Student: How does a binder grip a surface where exposed hydrophobic side chains lie among acids and amides? It has to cover the greasy parts without leaving polar groups stripped of water and partners. The target here is a leucine-rich repeat domain-containing protein from Microscillaceae.

Its sequence is: MTNLTALDLFENQLESIPPEIGKLTKLTNLDLGNNQITHIPSSLKGLTQLKLLNLFMNPISKEEIARVEAMFPHCIVVYE

The starting minibinder, 89 residues long, is: RAVRNEPLSEEEYREFLAAAEDAEDGSFRIYVETRVVDGRERRRLRAQLVKKNGEPGPSIMIASNVRDDQIDRLETNFRRNAVSFLRRQ

Computed backbone of the complex, before any changes:
């Protein structure tokens, strides 16, 4: 569904993010809270309309968060 | 099943960011909504701006779901993350 503006993957036991999510170019909200994610694939840079990325309660390093914030300079990233 | 969120308009987003820059922890009113979706209760967390004149501003969805015991932590982290984001603009 390429017209989605929001995707909720809360508590899905994800260890990785399917790179195909980067094709949902209309997303403004992506909720990945409470998963086991450590890395955000660069394919997600296709989400140019993303305004809020929820990474709350994922084991993501501060270095990776900085890389993610650089990938989405106009998006609020929620983490830790 | 994906749940469709109502995105902020560009103007509302700019207003949200501008008001957040002016305030530490007091510029947002964080509140929890409980809704029944597919027969299950869901806790959504939203931030509503409080304008400098005290009037309510636009709101933004922080999380479509949050566990009850994580609400305070998510609120704290969102406030910090939003301030940090605004300082990078």

Tutor: All structures and binding outcomes here are computed, not measured. Each candidate is made from, and compared with, the best design so far, called the template. Residues are the binder's unless labelled as the target's.

Student: L17, in the first helix, has no steady target contact, while F78, in the second, grazes target L52, I76 and V78. Is L17->H + F78->L neutral for predicted binding?

Tutor: No, it is predicted to be very detrimental. The candidate cannot be placed reliably on the target. Either mutation might disturb hydrophobic packing, but their effects cannot be separated.

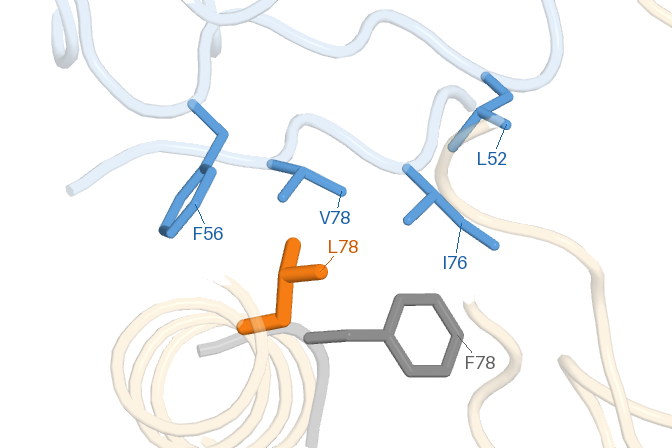
F78->L near target L52, I76 and V78, with the old side chain gray, the new one orange and target residues blue. Dashes in these pictures mark polar contacts in a single prediction; the text goes by what most predictions agree on, which may be fewer bonds.

Student: L74 rests against target F56, and R88 forms a salt bridge with target E69. Does L74->F + R88->H compromise recognition?

Tutor: Yes, predicted recognition is badly compromised. F74 reaches target N54, F56 and V78, but H88 has no steady partner, and Q89 loses its hydrogen bond to the backbone of target P73. Histidine, shorter and mostly uncharged, is probably a poor substitute for arginine, though the bulkier F74 may also contribute.

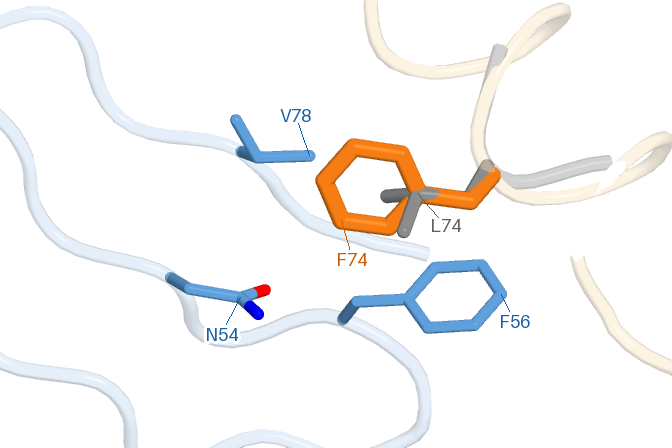
L74->F beside target N54, F56 and V78.

Student: Loop residue R67 pairs with the charge of target E11, and N77 hydrogen-bonds to the backbone of target Y79 and E80. Does R67->K + N77->D hurt or help?

Tutor: It hurts predicted binding greatly, leaving no dependable bound arrangement. Lysine keeps the positive charge, whereas aspartate cannot donate asparagine's hydrogen bonds and may repel target E80. That makes D77 a suspect, though an unproven one.

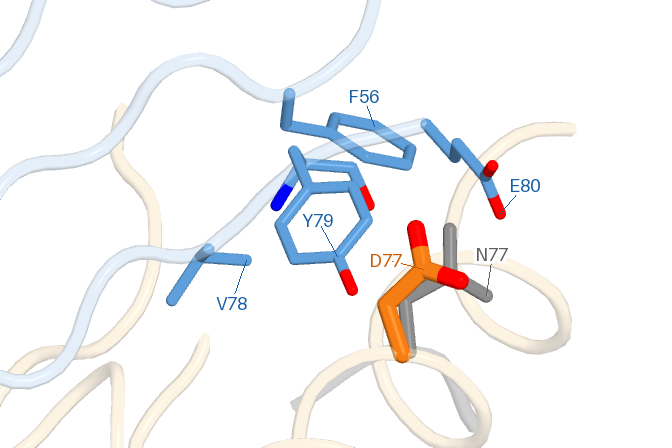
N77->D laid onto the template's pose, near target Y79 and E80.

Student: N5 only brushes target A6 and N29, and L49, in the second strand, has no steady target contact. Does N5->D + L49->V leave binding better or worse?

Tutor: Better, by prediction, so both mutations enter the template. Neither new residue touches the target steadily, and N65 loses a hydrogen bond to target D8. The contacts do not explain this gain.

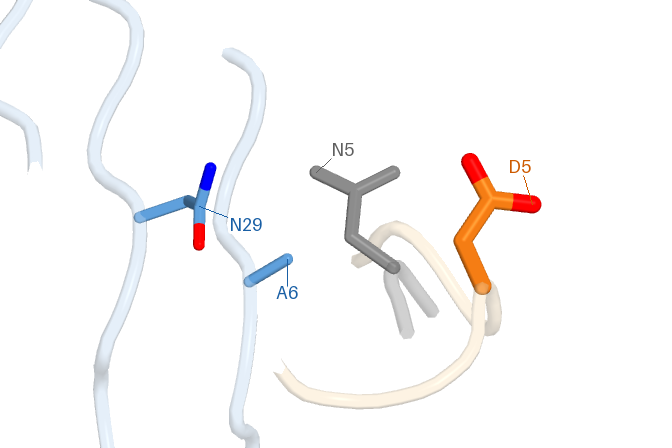
N5->D near target A6 and N29.

Student: A2 lies against target L4, and L74 against target F56. Does A2->M + L74->E outperform the template?

Tutor: No, it is predicted to underperform severely, and no convincing complex emerges. Burying a carboxylate against an aromatic ring costs hydration and offers no opposite charge, so E74 is a plausible cause, although M2 is not cleared.

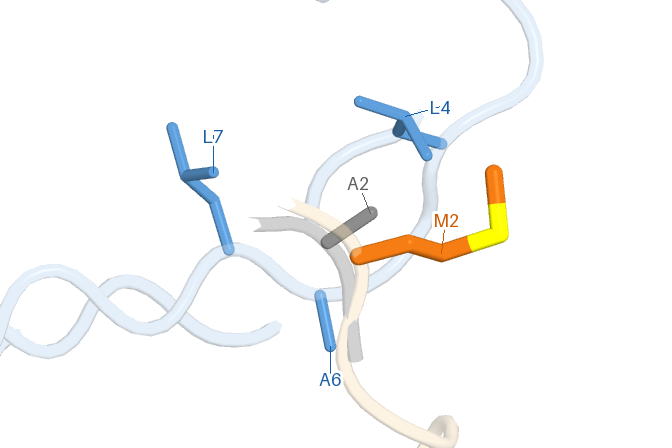
A2->M near target L4, A6 and L7.

Student: L8 and Y13 both touch target K51. The L8 backbone also hydrogen-bonds to target T28, and the Y13 hydroxyl to the backbone of target H74. Does L8->I + Y13->F make the binder less sticky?

Tutor: No, it is predicted to be stickier, and this candidate becomes the template. I8 keeps the backbone bond and leans on target N29. F13 gives up the hydroxyl's bond but meets target K51 and I76. A closer nonpolar fit may outweigh that loss, though neither mutation earns the credit alone.

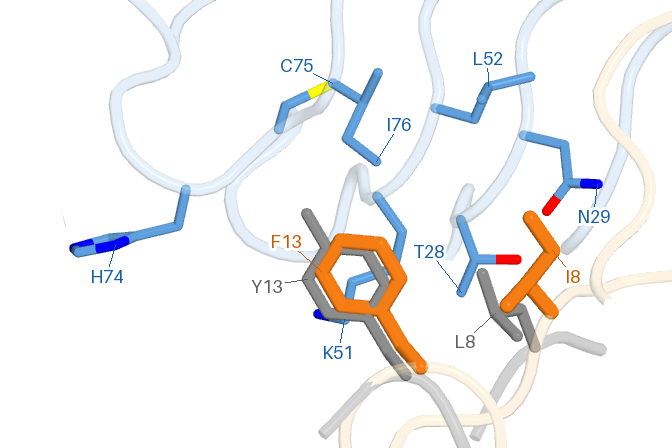
L8->I + Y13->F among target T28, N29, K51, H74 and I76.

Student: N81, in the second helix, sits against target Y79 and hydrogen-bonds to its backbone. Is N81->Q a neutral change?

Tutor: No, it is highly detrimental to modelled binding. Q81 merely skims target I76, V77 and Y79, and I8 loses its bond to target T28. The amide is the same, but one extra methylene probably carries it out of hydrogen-bonding position.

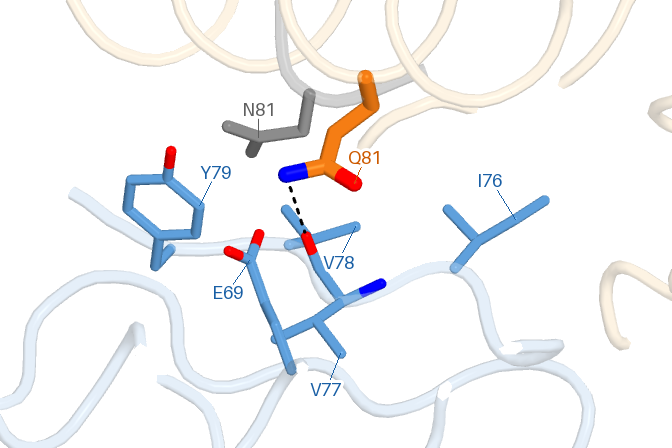
N81->Q near target I76, V77 and Y79.

Student: I8 contacts target T28 and N29, while R73 lies across target F56 and M57 and bonds to the backbone of target E80. Does I8->L + R73->Q compromise recognition?

Tutor: Yes, predicted recognition suffers greatly, with no trustworthy placement. Earlier templates accommodate L8, so I suspect that glutamine lacks arginine's reach at position 73, but the reversion may matter too.

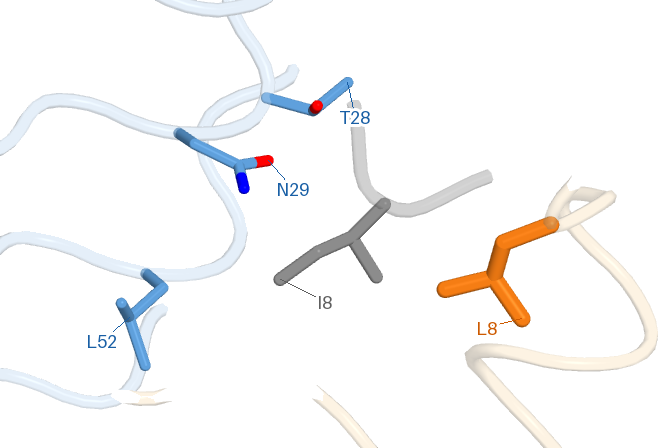
I8->L laid onto the template's pose, near target T28, N29 and L52.

Student: R67 has its salt bridge to target E11. Say whether R67->S hurts or helps.

Tutor: It hurts predicted binding. S67 makes no lasting contact, and Q70 loses its hydrogen bond to target N34. S64 and N65 gain bonds to target D8, but these apparently cannot compensate for losing a long, positive side chain.

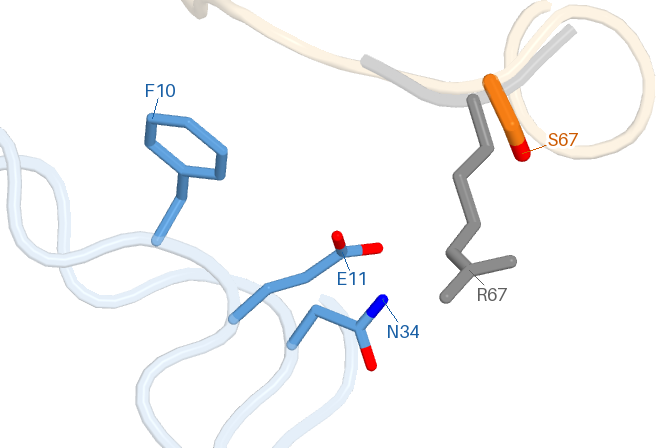
R67->S near target F10, E11 and N34.

Student: In the same loop, N65 rests on target F10. Tell me whether N65->V leaves binding better or worse.

Tutor: Worse, as modelled. V65 still touches target F10, so that contact does not explain the drop. Perhaps branched valine suits the loop's shape poorly, or a polar residue is preferable near target D8.

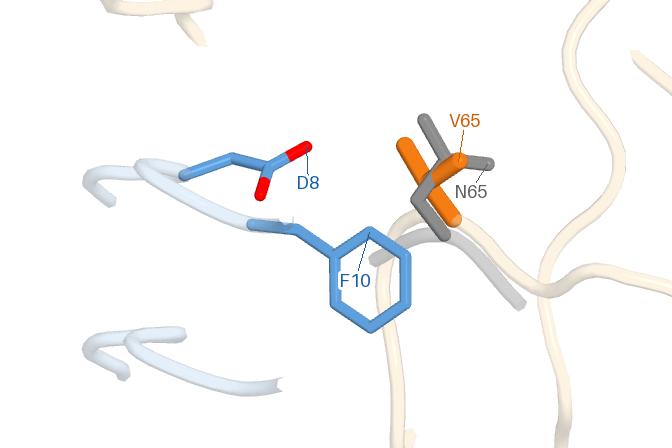
N65->V beside target D8 and F10.

Student: With N65 on target F10 and R67 paired with target E11, does N65->H + R67->K outperform the template?

Tutor: No, they are predicted to perform alike, and the template stays. Both new residues touch target F10, H65 hydrogen-bonds to target D8, and K67 keeps the salt bridge. Preserving polarity and positive charge seems to preserve the loop's role.

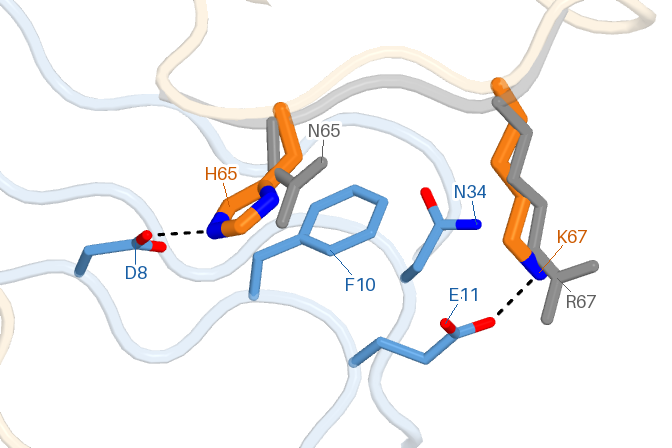
N65->H + R67->K near target D8, F10 and E11.

Student: R73 contacts target F56, M57 and E80, and R88 pairs with target E69. With R73->L + R88->Y, is the binder less sticky?

Tutor: Yes, far less sticky in the prediction. L73 retains only target F56, and Y88 finds no stable partner. The hydrogen bonds from Q70 and Q89 also disappear. Arginine's length and charge probably matter at one or both positions.

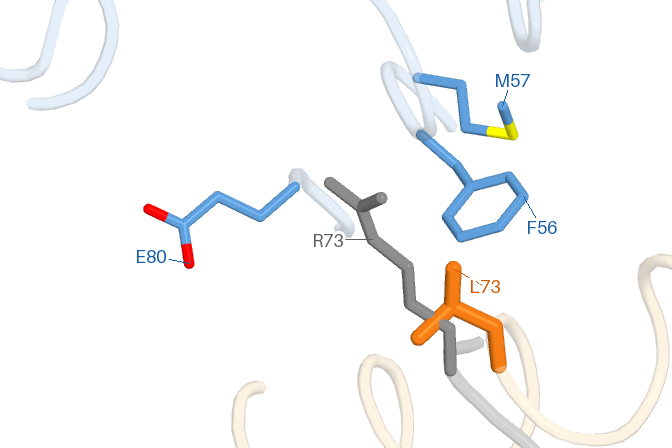
R73->L near target F56, M57 and E80.

Student: P7, in the loop before the first helix, sits against target T5. Is P7->G neutral for binding?

Tutor: No, it is predicted to be beneficial, and G7 joins the template. The backbones of G7 and D5 now hydrogen-bond to target T5, and that of M61 to target N29. Replacing proline frees a backbone NH and removes the ring's constraint, which probably lets the loop settle against the target.

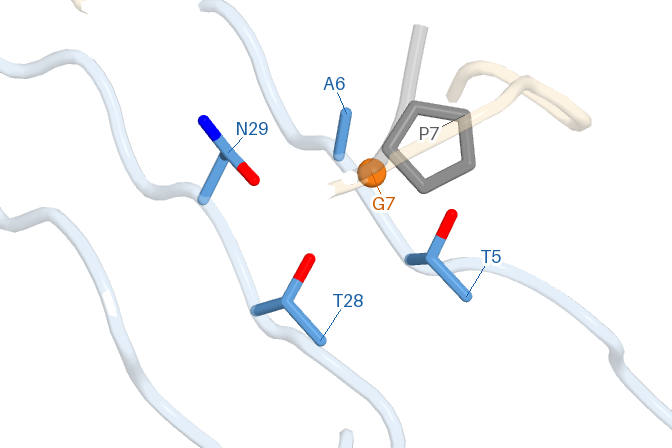
P7->G near target T5, A6, T28 and N29.

Student: In this template, L74 touches target F56 and F78 touches target I76. Does L74->V + F78->A compromise recognition?

Tutor: Yes, computed recognition falls sharply. V74 still meets target F56, but A78 loses target I76 and only grazes target F56. The backbone bonds from D5 and M61 vanish too. Shrinking both side chains likely leaves the hydrophobic interface underfilled.

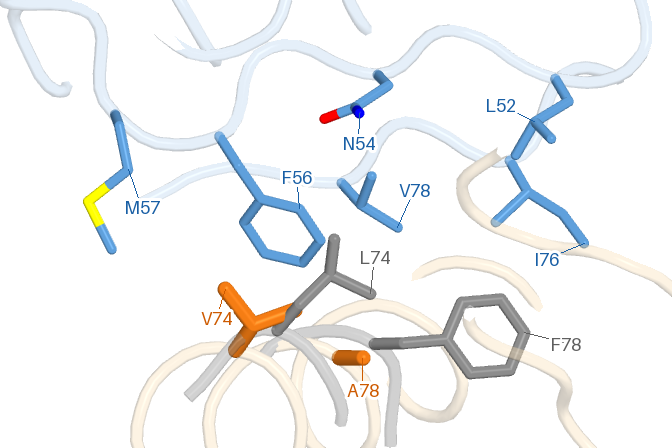
L74->V + F78->A near target L52, F56, I76 and V78.

Student: The D5 backbone bonds to target T5, and F78 lies on target I76. Does D5->Q + F78->Y hurt or help?

Tutor: It hurts predicted binding a great deal. Both new residues make only glancing contacts, and Q70 loses its bond to target N34. Tyrosine's hydroxyl may be unwelcome among target L52, I76 and V78, though Q5 could also unsettle the loop.

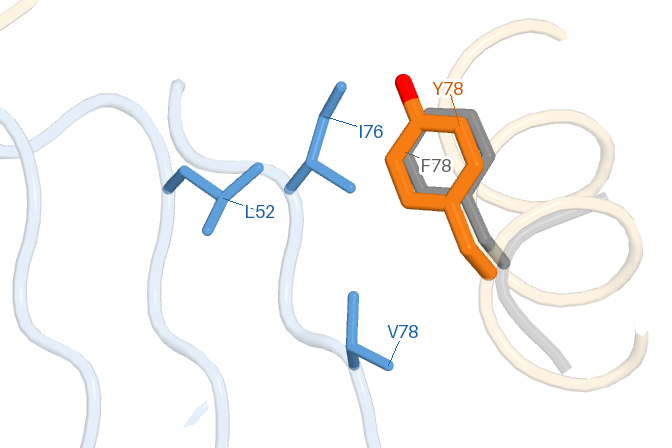
F78->Y beside target L52, I76 and V78.

Student: E6 scarcely reaches target T5, and N77 now rests against target E80. Is binding better or worse with E6->Q + N77->L?

Tutor: Neither; predicted binding looks about equal, so the template is kept. Q6 remains peripheral, L77 touches target F56 and E80, and some backbone bonds are traded for others. Position 77 seems able to take a nonpolar residue of similar size.

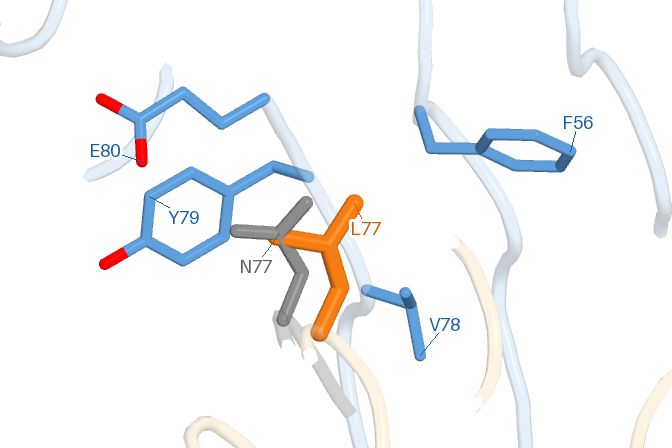
N77->L near target F56, Y79 and E80.

Student: L74 covers target F56, while N81 touches target V78 and Y79 and bonds to the latter's backbone. Does L74->K + N81->D outperform the template?

Tutor: No, it is predicted to fall far short, with no credible docked structure. Lysine brings charge to a hydrophobic contact, and aspartate removes a hydrogen-bond donor. Either could account for the loss.

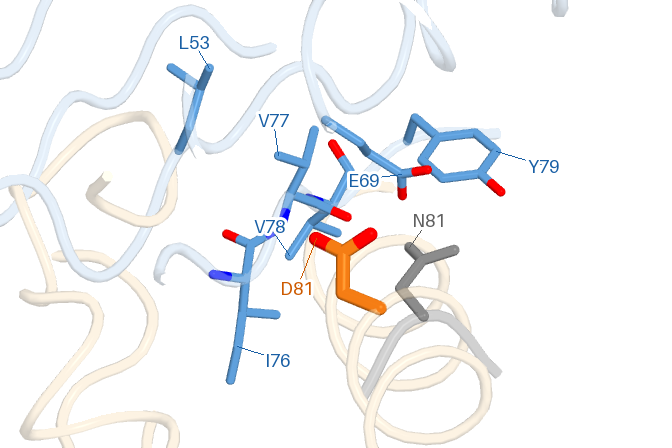
N81->D laid onto the template's pose, near target V77, V78 and Y79.

Student: R80 makes faint contact with target Y79 and E80. Does R80->K make the binder less sticky?

Tutor: No, it is expected to be about equally sticky, and R80 stays. K80 has no steady target contact, but there was probably little to lose.

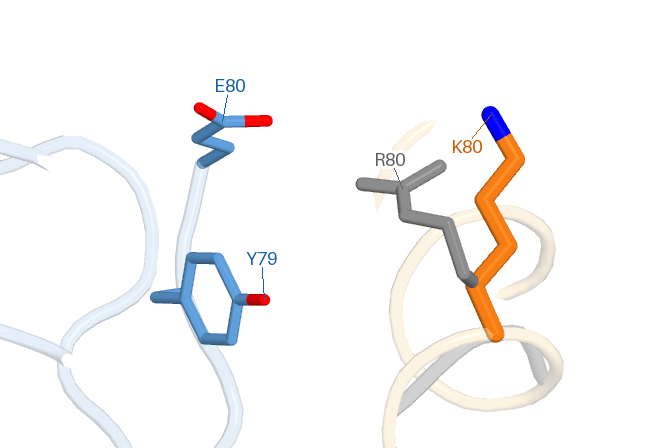
R80->K near target Y79 and E80.

Student: Which design comes out best overall?

Tutor: The template carrying N5->D + P7->G + L8->I + Y13->F + L49->V. Its interface is confidently modelled, and it is predicted to bind far better than the start.

Its sequence is: RAVRDEGISEEEFREFLAAAEDAEDGSFRIYVETRVVDGRERRRLRAQVVKKNGEPGPSIMIASNVRDDQIDRLETNFRRNAVSFLRRQ

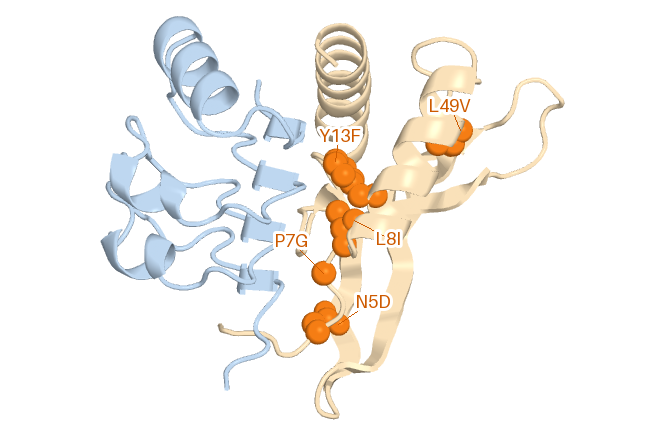
The final complex, with the target pale blue, the binder pale orange and side chains that differ from the start as orange spheres.

Student: So what does this target want from a binder?

Tutor: The predictions favor a helix with a fitted hydrophobic face: L74 on target F56, and F78 and F85 on target I76. Around these, they favor long R73 across target F56 and M57, the short amide of N81 at the backbone of target Y79, and positive side chains at 67 and 88 facing target E11 and E69. Polar residues suit position 65. Near the N-terminus, glycine at 7 and the pair I8 and F13 are favored, combining backbone hydrogen bonds with nonpolar packing. Positions 77 and 80 allow some variation.

The predictions argue against lengthening residue 81, replacing the charge at 67 with serine, or putting valine at 65. More tentatively, because those mutations come in pairs, they discourage charging or resizing 74, replacing F78, R73 or R88, and placing acids at 77 or 81.